Biochemist: The target is the EXOC6/Sec15 C-terminal domain-containing protein, and its site poses a chemical problem: how does a two-helix minibinder cover greasy helices while accommodating the polar groups among them?

Target sequence: MWDFSLFSHTSAYCINGGLSGFNVSLIHNLFEIAQTACMSACKHISTSLMELLLNPEVRQISIGALHQLNADVKECESFARAGPVAGFQGDTLLLAFSDLRQLLDLFTQWDWSTYLVDYGKPTCKYLRVNPHTSLALLEKMKETSRKNNVFAQFRKTDRDRQKLIDTIIKQLRNLITQQQA

Starting binder: QDHDDLSSEEKKDAFKSIAKAFKRFKRVLRRTARTLGFDDKNKKVSRLLERIIESFEQEFETMQELLEN

The two are predicted to dock like this:
Amino acid sequence: MWDFSLFSHTSAYCINGGLSGFNVSLIHNLFEIAQTACMSACKHISTSLMELLLNPEVRQISIGALHQLNADVKECESFARAGPVAGFQGDTLLLAFSDLRQLLDLFTQWDWSTYLVDYGKPTCKYLRVNPHTSLALLEKMKETSRKNNVFAQFRKTDRDRQKLIDTIIKQLRNLITQQQA
Amino acid sequence: QDHDDLSSEEKKDAFKSIAKAFKRFKRVLRRTARTLGFDDKNKKVSRLLERIIESFEQEFETMQELLEN
């Protein structure tokens, strides 16, 4: 028996909220099973990619790695957008990638002014981005000094990037403190 | 098609689409792991990646069994 507890979607069948999730006796045709499996796959890859990105064993992440991850996520979104199983309305499968999409957009576009100004407003374009997740990822992007760096001519630029990241981290921590007041 | 039986051909097409999704997503997962620096030398990370891939394979096997019955 399938366990749908990994999915927060509203397509839960008569067995609610529990680890028993999937009840075959309530599925009336193979399209319902196929739709459920397709949504399960999309949500599973989305949560798995997020888990890899935020894993403590990944200590440093370059902006180039984030751009490559963004390309990988676009491949998954392209599959979801193509409507691989009939019966999904519009962009329903794309909702599985919403958290990851907003996080990657924020970081690849470096749009912190928008995030910091709009945070907490229902119109925020990064509504699904948790500030604690942003802090964790920013810490991974921050570079410490390198011994014997082959990019020595860019060492000044690396220090300027670290200062910019530290400024954003400070602003995010202030934001979290204000939210708690 | 809530109450219509699927033809044998429609059943096969749905299964093929889902199998394609699982295969594609596993490939993406492995590629992302390489981009993030996950390699064989870090056993904790290798075990995490293996657990995630095994979870995908288990979900596919469960779906396959449901479609065959």
């Amino acid at each position: 028996m399938w366990d749908f507890s990994l999915f927060s979607h509203t397509s839960a069948y008569c067995i609610n909220g529990g680890l028993s999730g999937f009840n075959v006796s309530l599925i009336h045709n193979l399209f319902e099973i196929a739709q459920t499996a397709c949504m399960s796959a999309c949500k599973h890859i989305s949560t798995s990619l997020m888990e890899l990105l935020l894993n403590p064993e990944v200590r440093q992440i370059s902006i180039g790695a984030l751009h490559q991850l963004n390309a990988d996520v676009k491949e998954c979104e392209s599959f979801a957008r193509a409507g691989p199983v009939a019966g999904f309305q519009g962009d329903t499968l794309l909702l599985a990638f919403s958290d990851l999409r907003q996080l990657l957009d924020l970081f690849t576009q470096w749009d912190w002014s928008t995030y910091l100004v709009d945070y907490g407003k229902p119109t925020c374009k990064y509504l699904r981005v948790n500030p604690h997740t942003s802090l964790a990822l920013l810490e991974k992007m921050k570079e410490t000094s390198r011994k014997n760096n082959v990019f020595a001519q860019f060492r000044k630029t690396d220090r300027d990037r670290q200062k910019l990241i530290d400024t954003i981290i400070k602003q995010l921590r202030n934001l979290i403190t204000q939210q708690q007041a | 098609q809530d109450h219509d039986d699927l033809s044998s051909e429609e059943k096969k097409d749905a299964f093929k689409s889902i199998a394609k999704a699982f295969k594609r997503f596993k490939r993406v997962l492995r590629r992302t792991a390489r981009t993030l620096g996950f390699d064989d030398k870090n056993k904790k990370v290798s075990r995490l990646l293996e657990r995630i891939i095994e979870s995908f394979e288990q979900e596919f096997e469960t779906m396959q069994e449901l479609l065959e019955n």

Structural biologist: Every structure and outcome here is a model's prediction, not an experimental result. Each candidate is compared with the parent, the best binder so far.

Biochemist: After K11Y/L66I, does the binder bind more or less avidly?

Structural biologist: Apparently neither; predicted binding is unchanged, so the parent stays. On the first helix, Tyr11 rests against target Leu30 as lysine does. On the second, Ile66 gives up leucine's contact with target Ile33 at no evident cost.

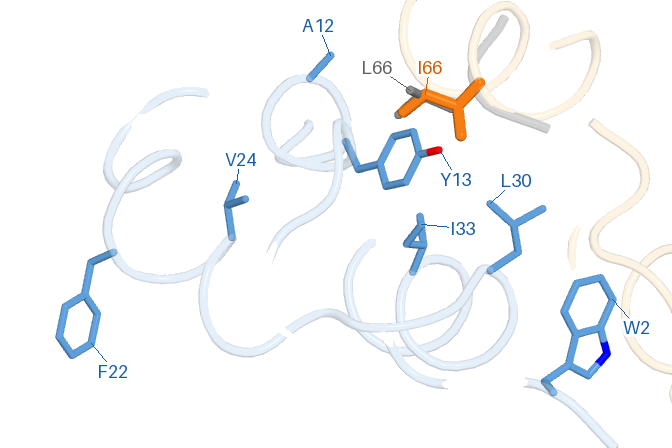
L66I near target Tyr13, Leu30 and Ile33, with the old side chain gray, the new one orange and target residues blue. Only one of the repeated predictions is pictured each time, with dashes for its possible hydrogen bonds; the text counts only contacts that most of the models share.

Biochemist: Does it bind better with F22Y/D40N?

Structural biologist: Yes, better in the prediction, and this becomes the parent. Tyr22 keeps phenylalanine's contact with target Ala41, while loop position 40 has no steady partner either way. Binder Glu59 gains a hydrogen bond to target His44. Shedding a negative charge near target Glu57 might help, but neither edit can be credited alone.

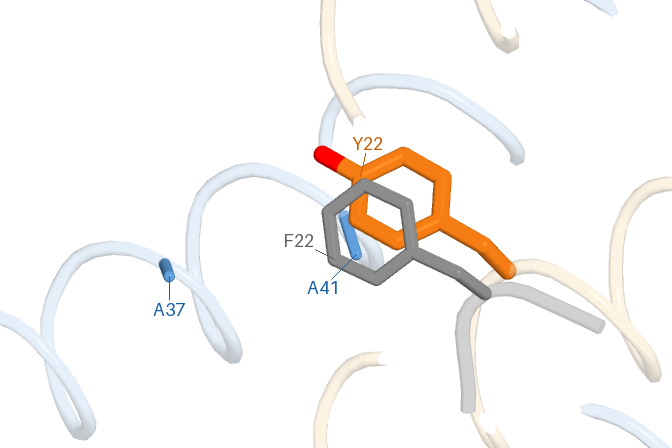
F22Y beside target Ala37 and Ala41.

Biochemist: Suppose someone swaps in R24N/L66W. Is that an upgrade?

Structural biologist: No, the model calls it a wash, and we keep the parent. Asn24 loses arginine's contacts with target Glu75 and Phe79, while Trp66 reaches target Ile33. The effects may cancel, or both may be small.

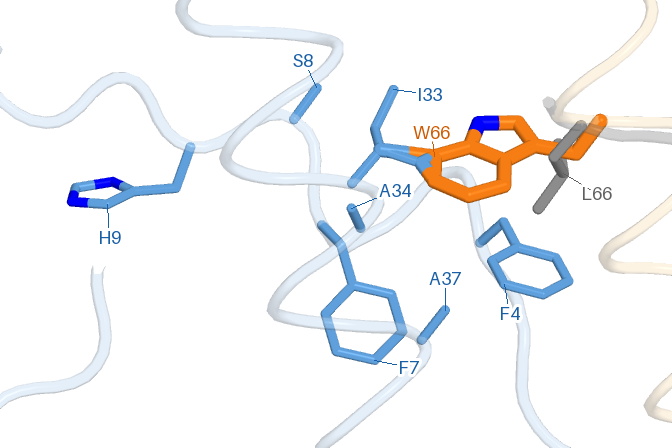
L66W near target Phe7 and Ile33.

Biochemist: Does A21I/V28A damage binding?

Structural biologist: It doesn't; predicted binding improves, and both edits carry forward. Ile21 adds target Ala41 to alanine's contact with Phe79. Ala28 lets go of target Leu49 and Cys76 but stays against Asp72, and binder Leu29 now reaches Leu49. Redistributing bulk along the first helix plausibly seats it better.

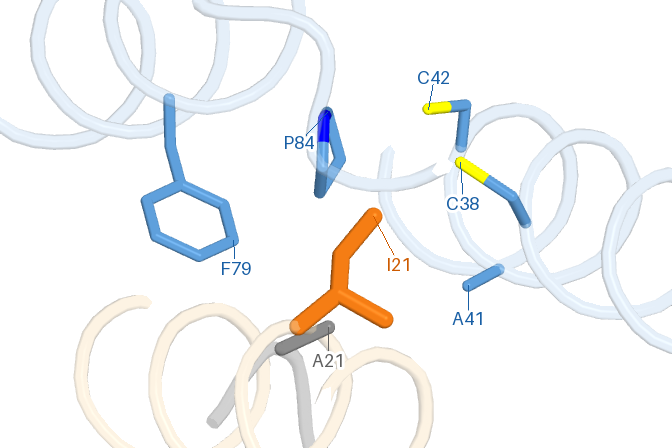
A21I among target Cys38, Ala41 and Phe79.

Biochemist: With I52L/E59T, is binding more or less avid?

Structural biologist: Less avid, the model suggests, so both are dropped. On the second helix, Leu52 keeps target Ser48 and Leu52 but loses Glu51. Threonine at 59 seems too short for glutamate's hydrogen bonds to target Ser40 and His44, which may explain the decline.

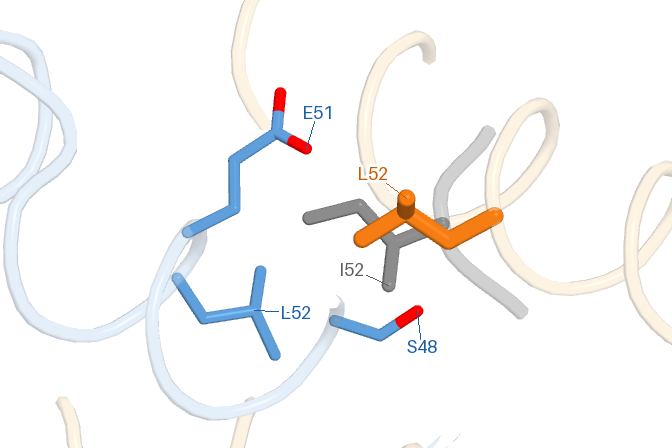
I52L facing target Ser48, Glu51 and Leu52.

Biochemist: Is binding better with A28E/K44G?

Structural biologist: No, it is predicted to be worse, and the parent stands. Glu28 puts a carboxylate beside target Asp72, where repulsion is likely. Gly44 nearly loses lysine's contact with target Glu57, and glycine may also loosen the second helix.

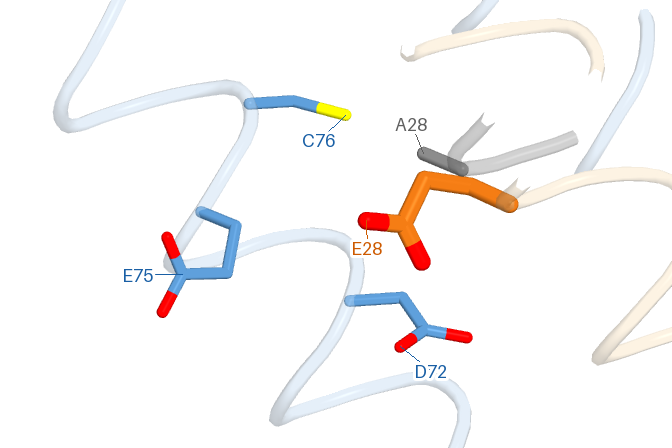
A28E near target Asp72, Glu75 and Cys76.

Biochemist: Would L29F/R31F be an upgrade?

Structural biologist: No, more of a computed draw, so neither is kept. Phe29 retains target Leu49 and Leu52, exchanging Ile45 and Ser48 for Leu69. Phe31 forfeits arginine's salt bridges to target Asp72 and Glu75, making a backbone hydrogen bond to Gln68. The binder shifts, and fresh contacts may compensate.

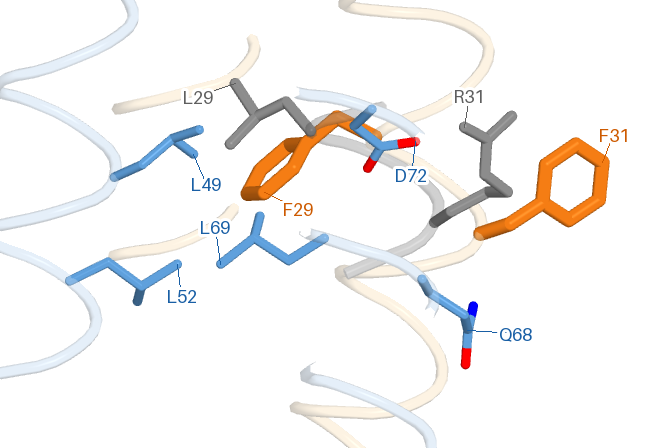
L29F/R31F near target Leu49, Leu52, Gln68 and Asp72, with the old binder laid onto the new pose.

Biochemist: Assess whether Y22V/F25I harms binding.

Structural biologist: It does; predicted binding suffers badly, and the parent remains. Binder Phe25 fills a hydrophobic pocket of target Ala41, Cys42, Ile45, Cys76 and Phe97, whereas isoleucine reaches only Ile45. Val22 loses both the Ala41 contact and the hydrogen bond that tyrosine makes, in this parent, to target Ala37's backbone. Both smaller side chains probably leave gaps.

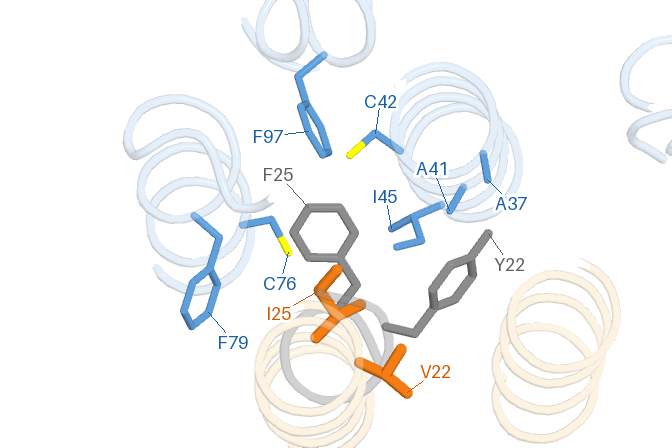
F25I/Y22V opposite target Ala37, Ala41, Ile45 and Phe97.

Biochemist: After F25R/L66F, more avid or less?

Structural biologist: Far less, by prediction, so it is discarded. The model cannot place this binder reliably, leaving no new contacts to read. I suspect the charge brought to Phe25's oily pocket, since the parent's Leu66 only grazes target Ile33 and earlier replacements there appear tolerated.

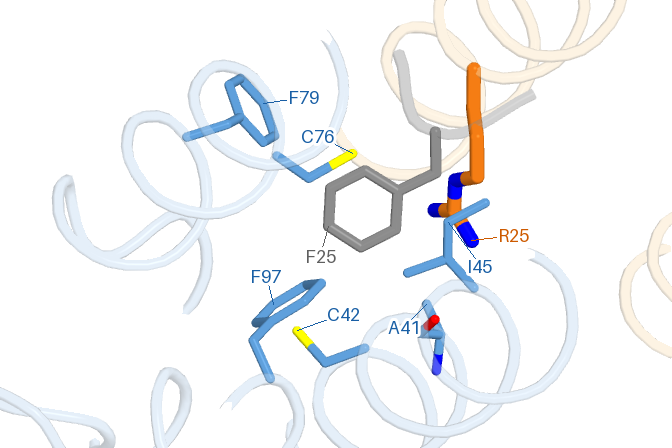
F25R laid onto the earlier pose, among target Cys42, Ile45, Cys76 and Phe97.

Biochemist: Does A14E/F56N make a better binder?

Structural biologist: No, a much worse one in the model, and we retain the parent. Binder Phe56 lies against target His44 and Ile45; asparagine hydrogen-bonds to His44 but abandons Ile45. Glu14, like alanine, hardly meets the target, though it brings charge near target Ala34 and Val85. Either could cost hydrophobic burial.

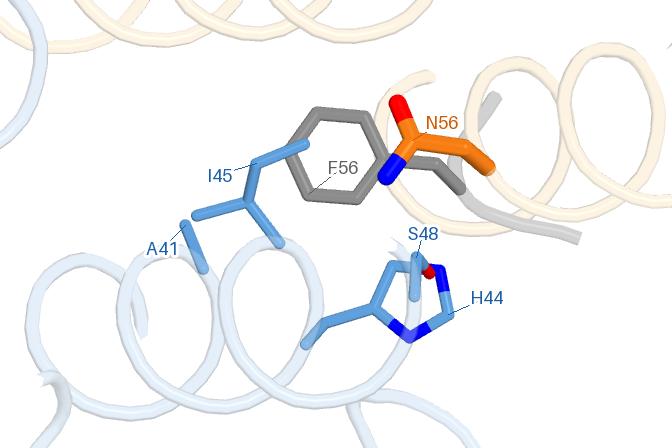
F56N beside target His44 and Ile45.

Biochemist: Suppose we take N40T/L67R. An upgrade?

Structural biologist: No, a steep predicted downgrade, so neither stays. In this parent, Asn40 touches target Val58 and Gln60 and hydrogen-bonds to the backbone of Arg59 and Gln60, while binder Leu67 meets target Ile33. Neither replacement finds a steady partner, so the binder seems to lose a hold at each end.

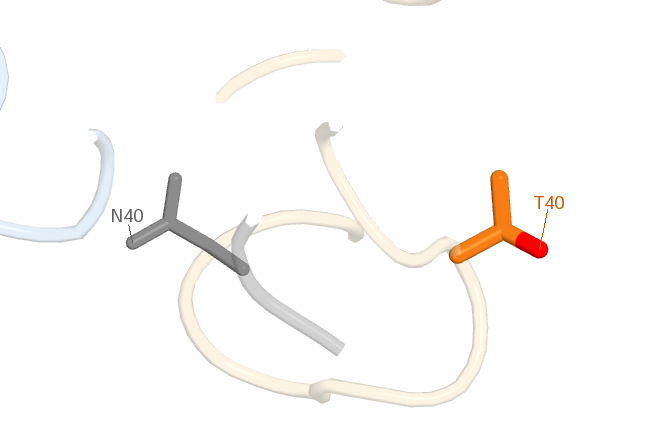
N40T, with the old binder laid onto the new pose and no target residue close enough to draw.

Biochemist: Does E10K/L36I hurt binding?

Structural biologist: It doesn't; computed binding improves, giving a new parent. Late in the first helix, Ile36 keeps leucine's contacts with target Leu52 and Ile61 and adds Val58, so its branching may suit that patch. Position 10 only brushes target Leu30 either way, though its charge reversal could contribute.

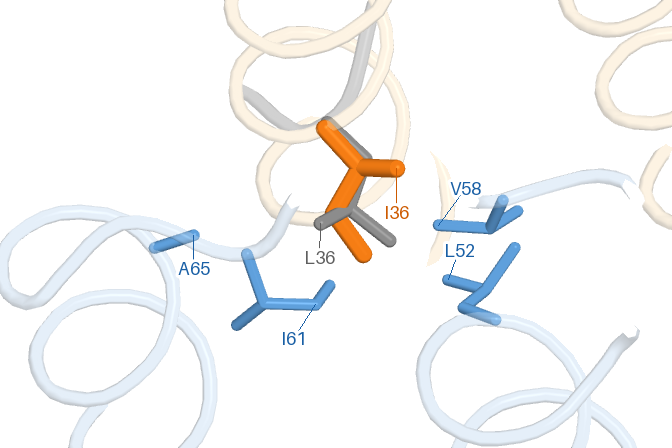
L36I against target Leu52, Val58 and Ile61.

Biochemist: With R24N/F25M, is binding more or less avid?

Structural biologist: Less avid, it seems from the prediction, and the parent holds. Met25 keeps much of the pocket but misses target Phe79 and Phe97, and Asn24 also slips away from Phe79. Since R24N appears in an earlier neutral pair, the missing ring is the likelier cause.

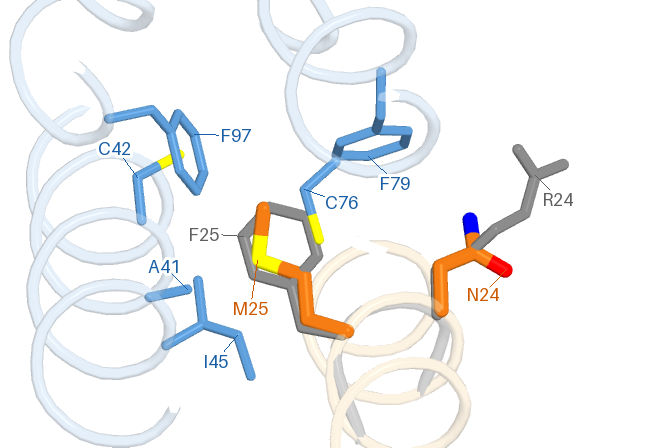
F25M/R24N near target Ile45, Phe79 and Phe97, with the old binder laid onto the new pose.

Biochemist: Does it bind better with L29Y/I52K?

Structural biologist: No, about the same as modelled, so the parent is unchanged. Tyr29 keeps target Ser48, Leu49 and Leu52 but loses Ile45. Lys52 trades isoleucine's packing for a salt bridge to target Glu51. The binder shifts, as with Phe29, perhaps to accommodate the ring.

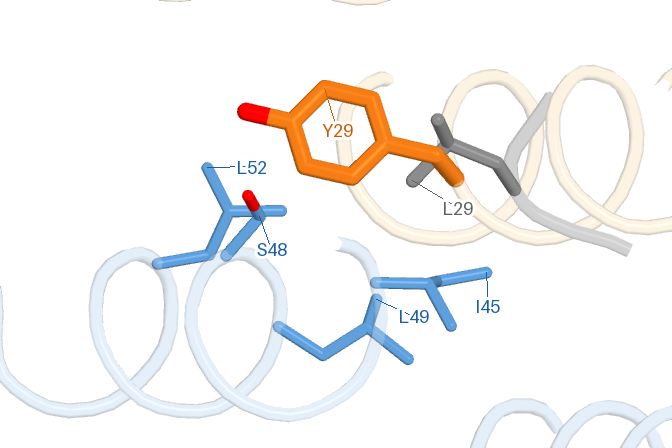
L29Y facing target Ile45, Ser48, Leu49 and Leu52.

Biochemist: Is K20R/M63L an upgrade?

Structural biologist: No, a predicted wash, and neither is adopted. Arg20 mostly loses lysine's contact with target Phe79, while Leu63 covers target Ala37 as methionine does. Both preserve side-chain character, which may be enough here.

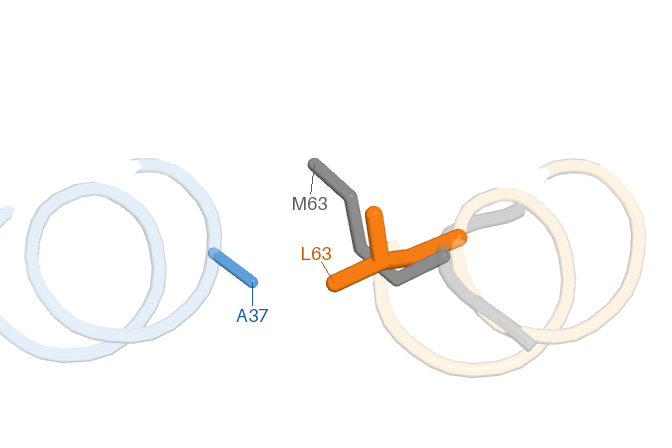
M63L beside target Ala37, with the old binder laid onto the new pose.

Biochemist: Assess whether I21V/F25W damages binding.

Structural biologist: It does, severely in the prediction, so both are rejected. Val21 keeps target Phe79 and gains Pro84 but loses Cys38 and Ala41, and binder Tyr22 loses its hydrogen bond to target Ala37. Trp25 touches the same residues as phenylalanine, so contacts alone hardly explain so large a drop; the bigger ring may crowd the pocket.

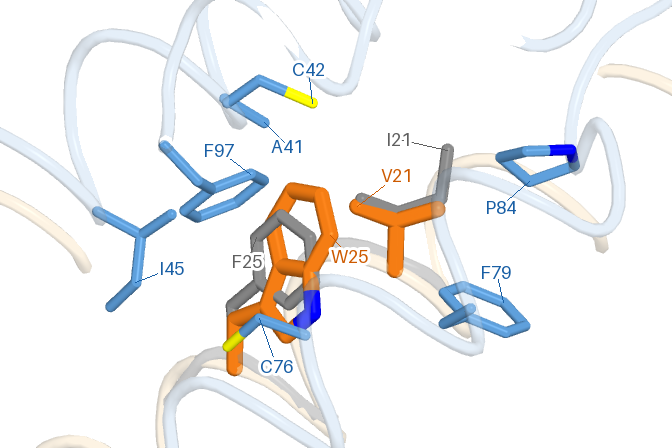
F25W/I21V among target Ala41, Phe79, Pro84 and Phe97.

Biochemist: Which design comes out best overall?

Structural biologist: The one carrying F22Y/D40N, A21I/V28A and E10K/L36I. It is predicted to bind far better than the start, with a confidently modelled interface.

Final binder: QDHDDLSSEKKKDAFKSIAKIYKRFKRALRRTARTIGFDNKNKKVSRLLERIIESFEQEFETMQELLEN

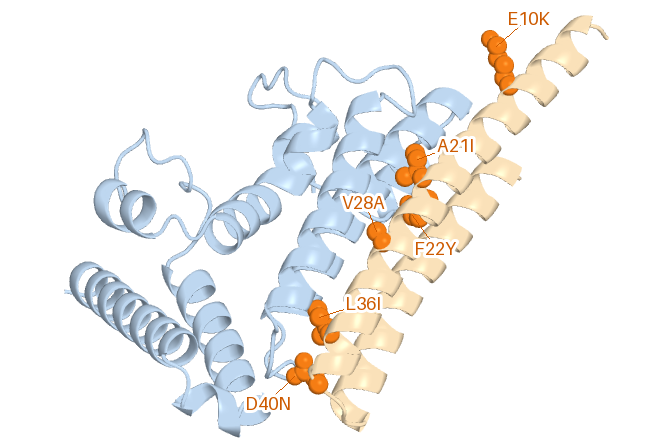
The final complex, target pale blue and binder pale orange, with side chains that differ from the start as orange spheres.

Biochemist: So what does this target want?

Structural biologist: The predictions favor a hydrophobic first-helix face: Phe25 in the pocket around target Ile45 and Phe97, Ile21 and Tyr22 beside it, a small residue at 28, and Ile36 against target Val58 and Ile61. On the second helix they favor Phe56 over target Ile45 and a hydrophobic residue at 67. Binder Asn40 and Glu59 supply hydrogen bonds to the target's loop and to its Ser40 and His44, respectively. Binder positions 29, 63 and 66 look more forgiving.

Because the edits come in pairs, these assignments remain inferences. Still, the predictions argue against smaller, larger or charged replacements for Phe25, an acid facing target Asp72, and polar residues at binder positions 56 or 67.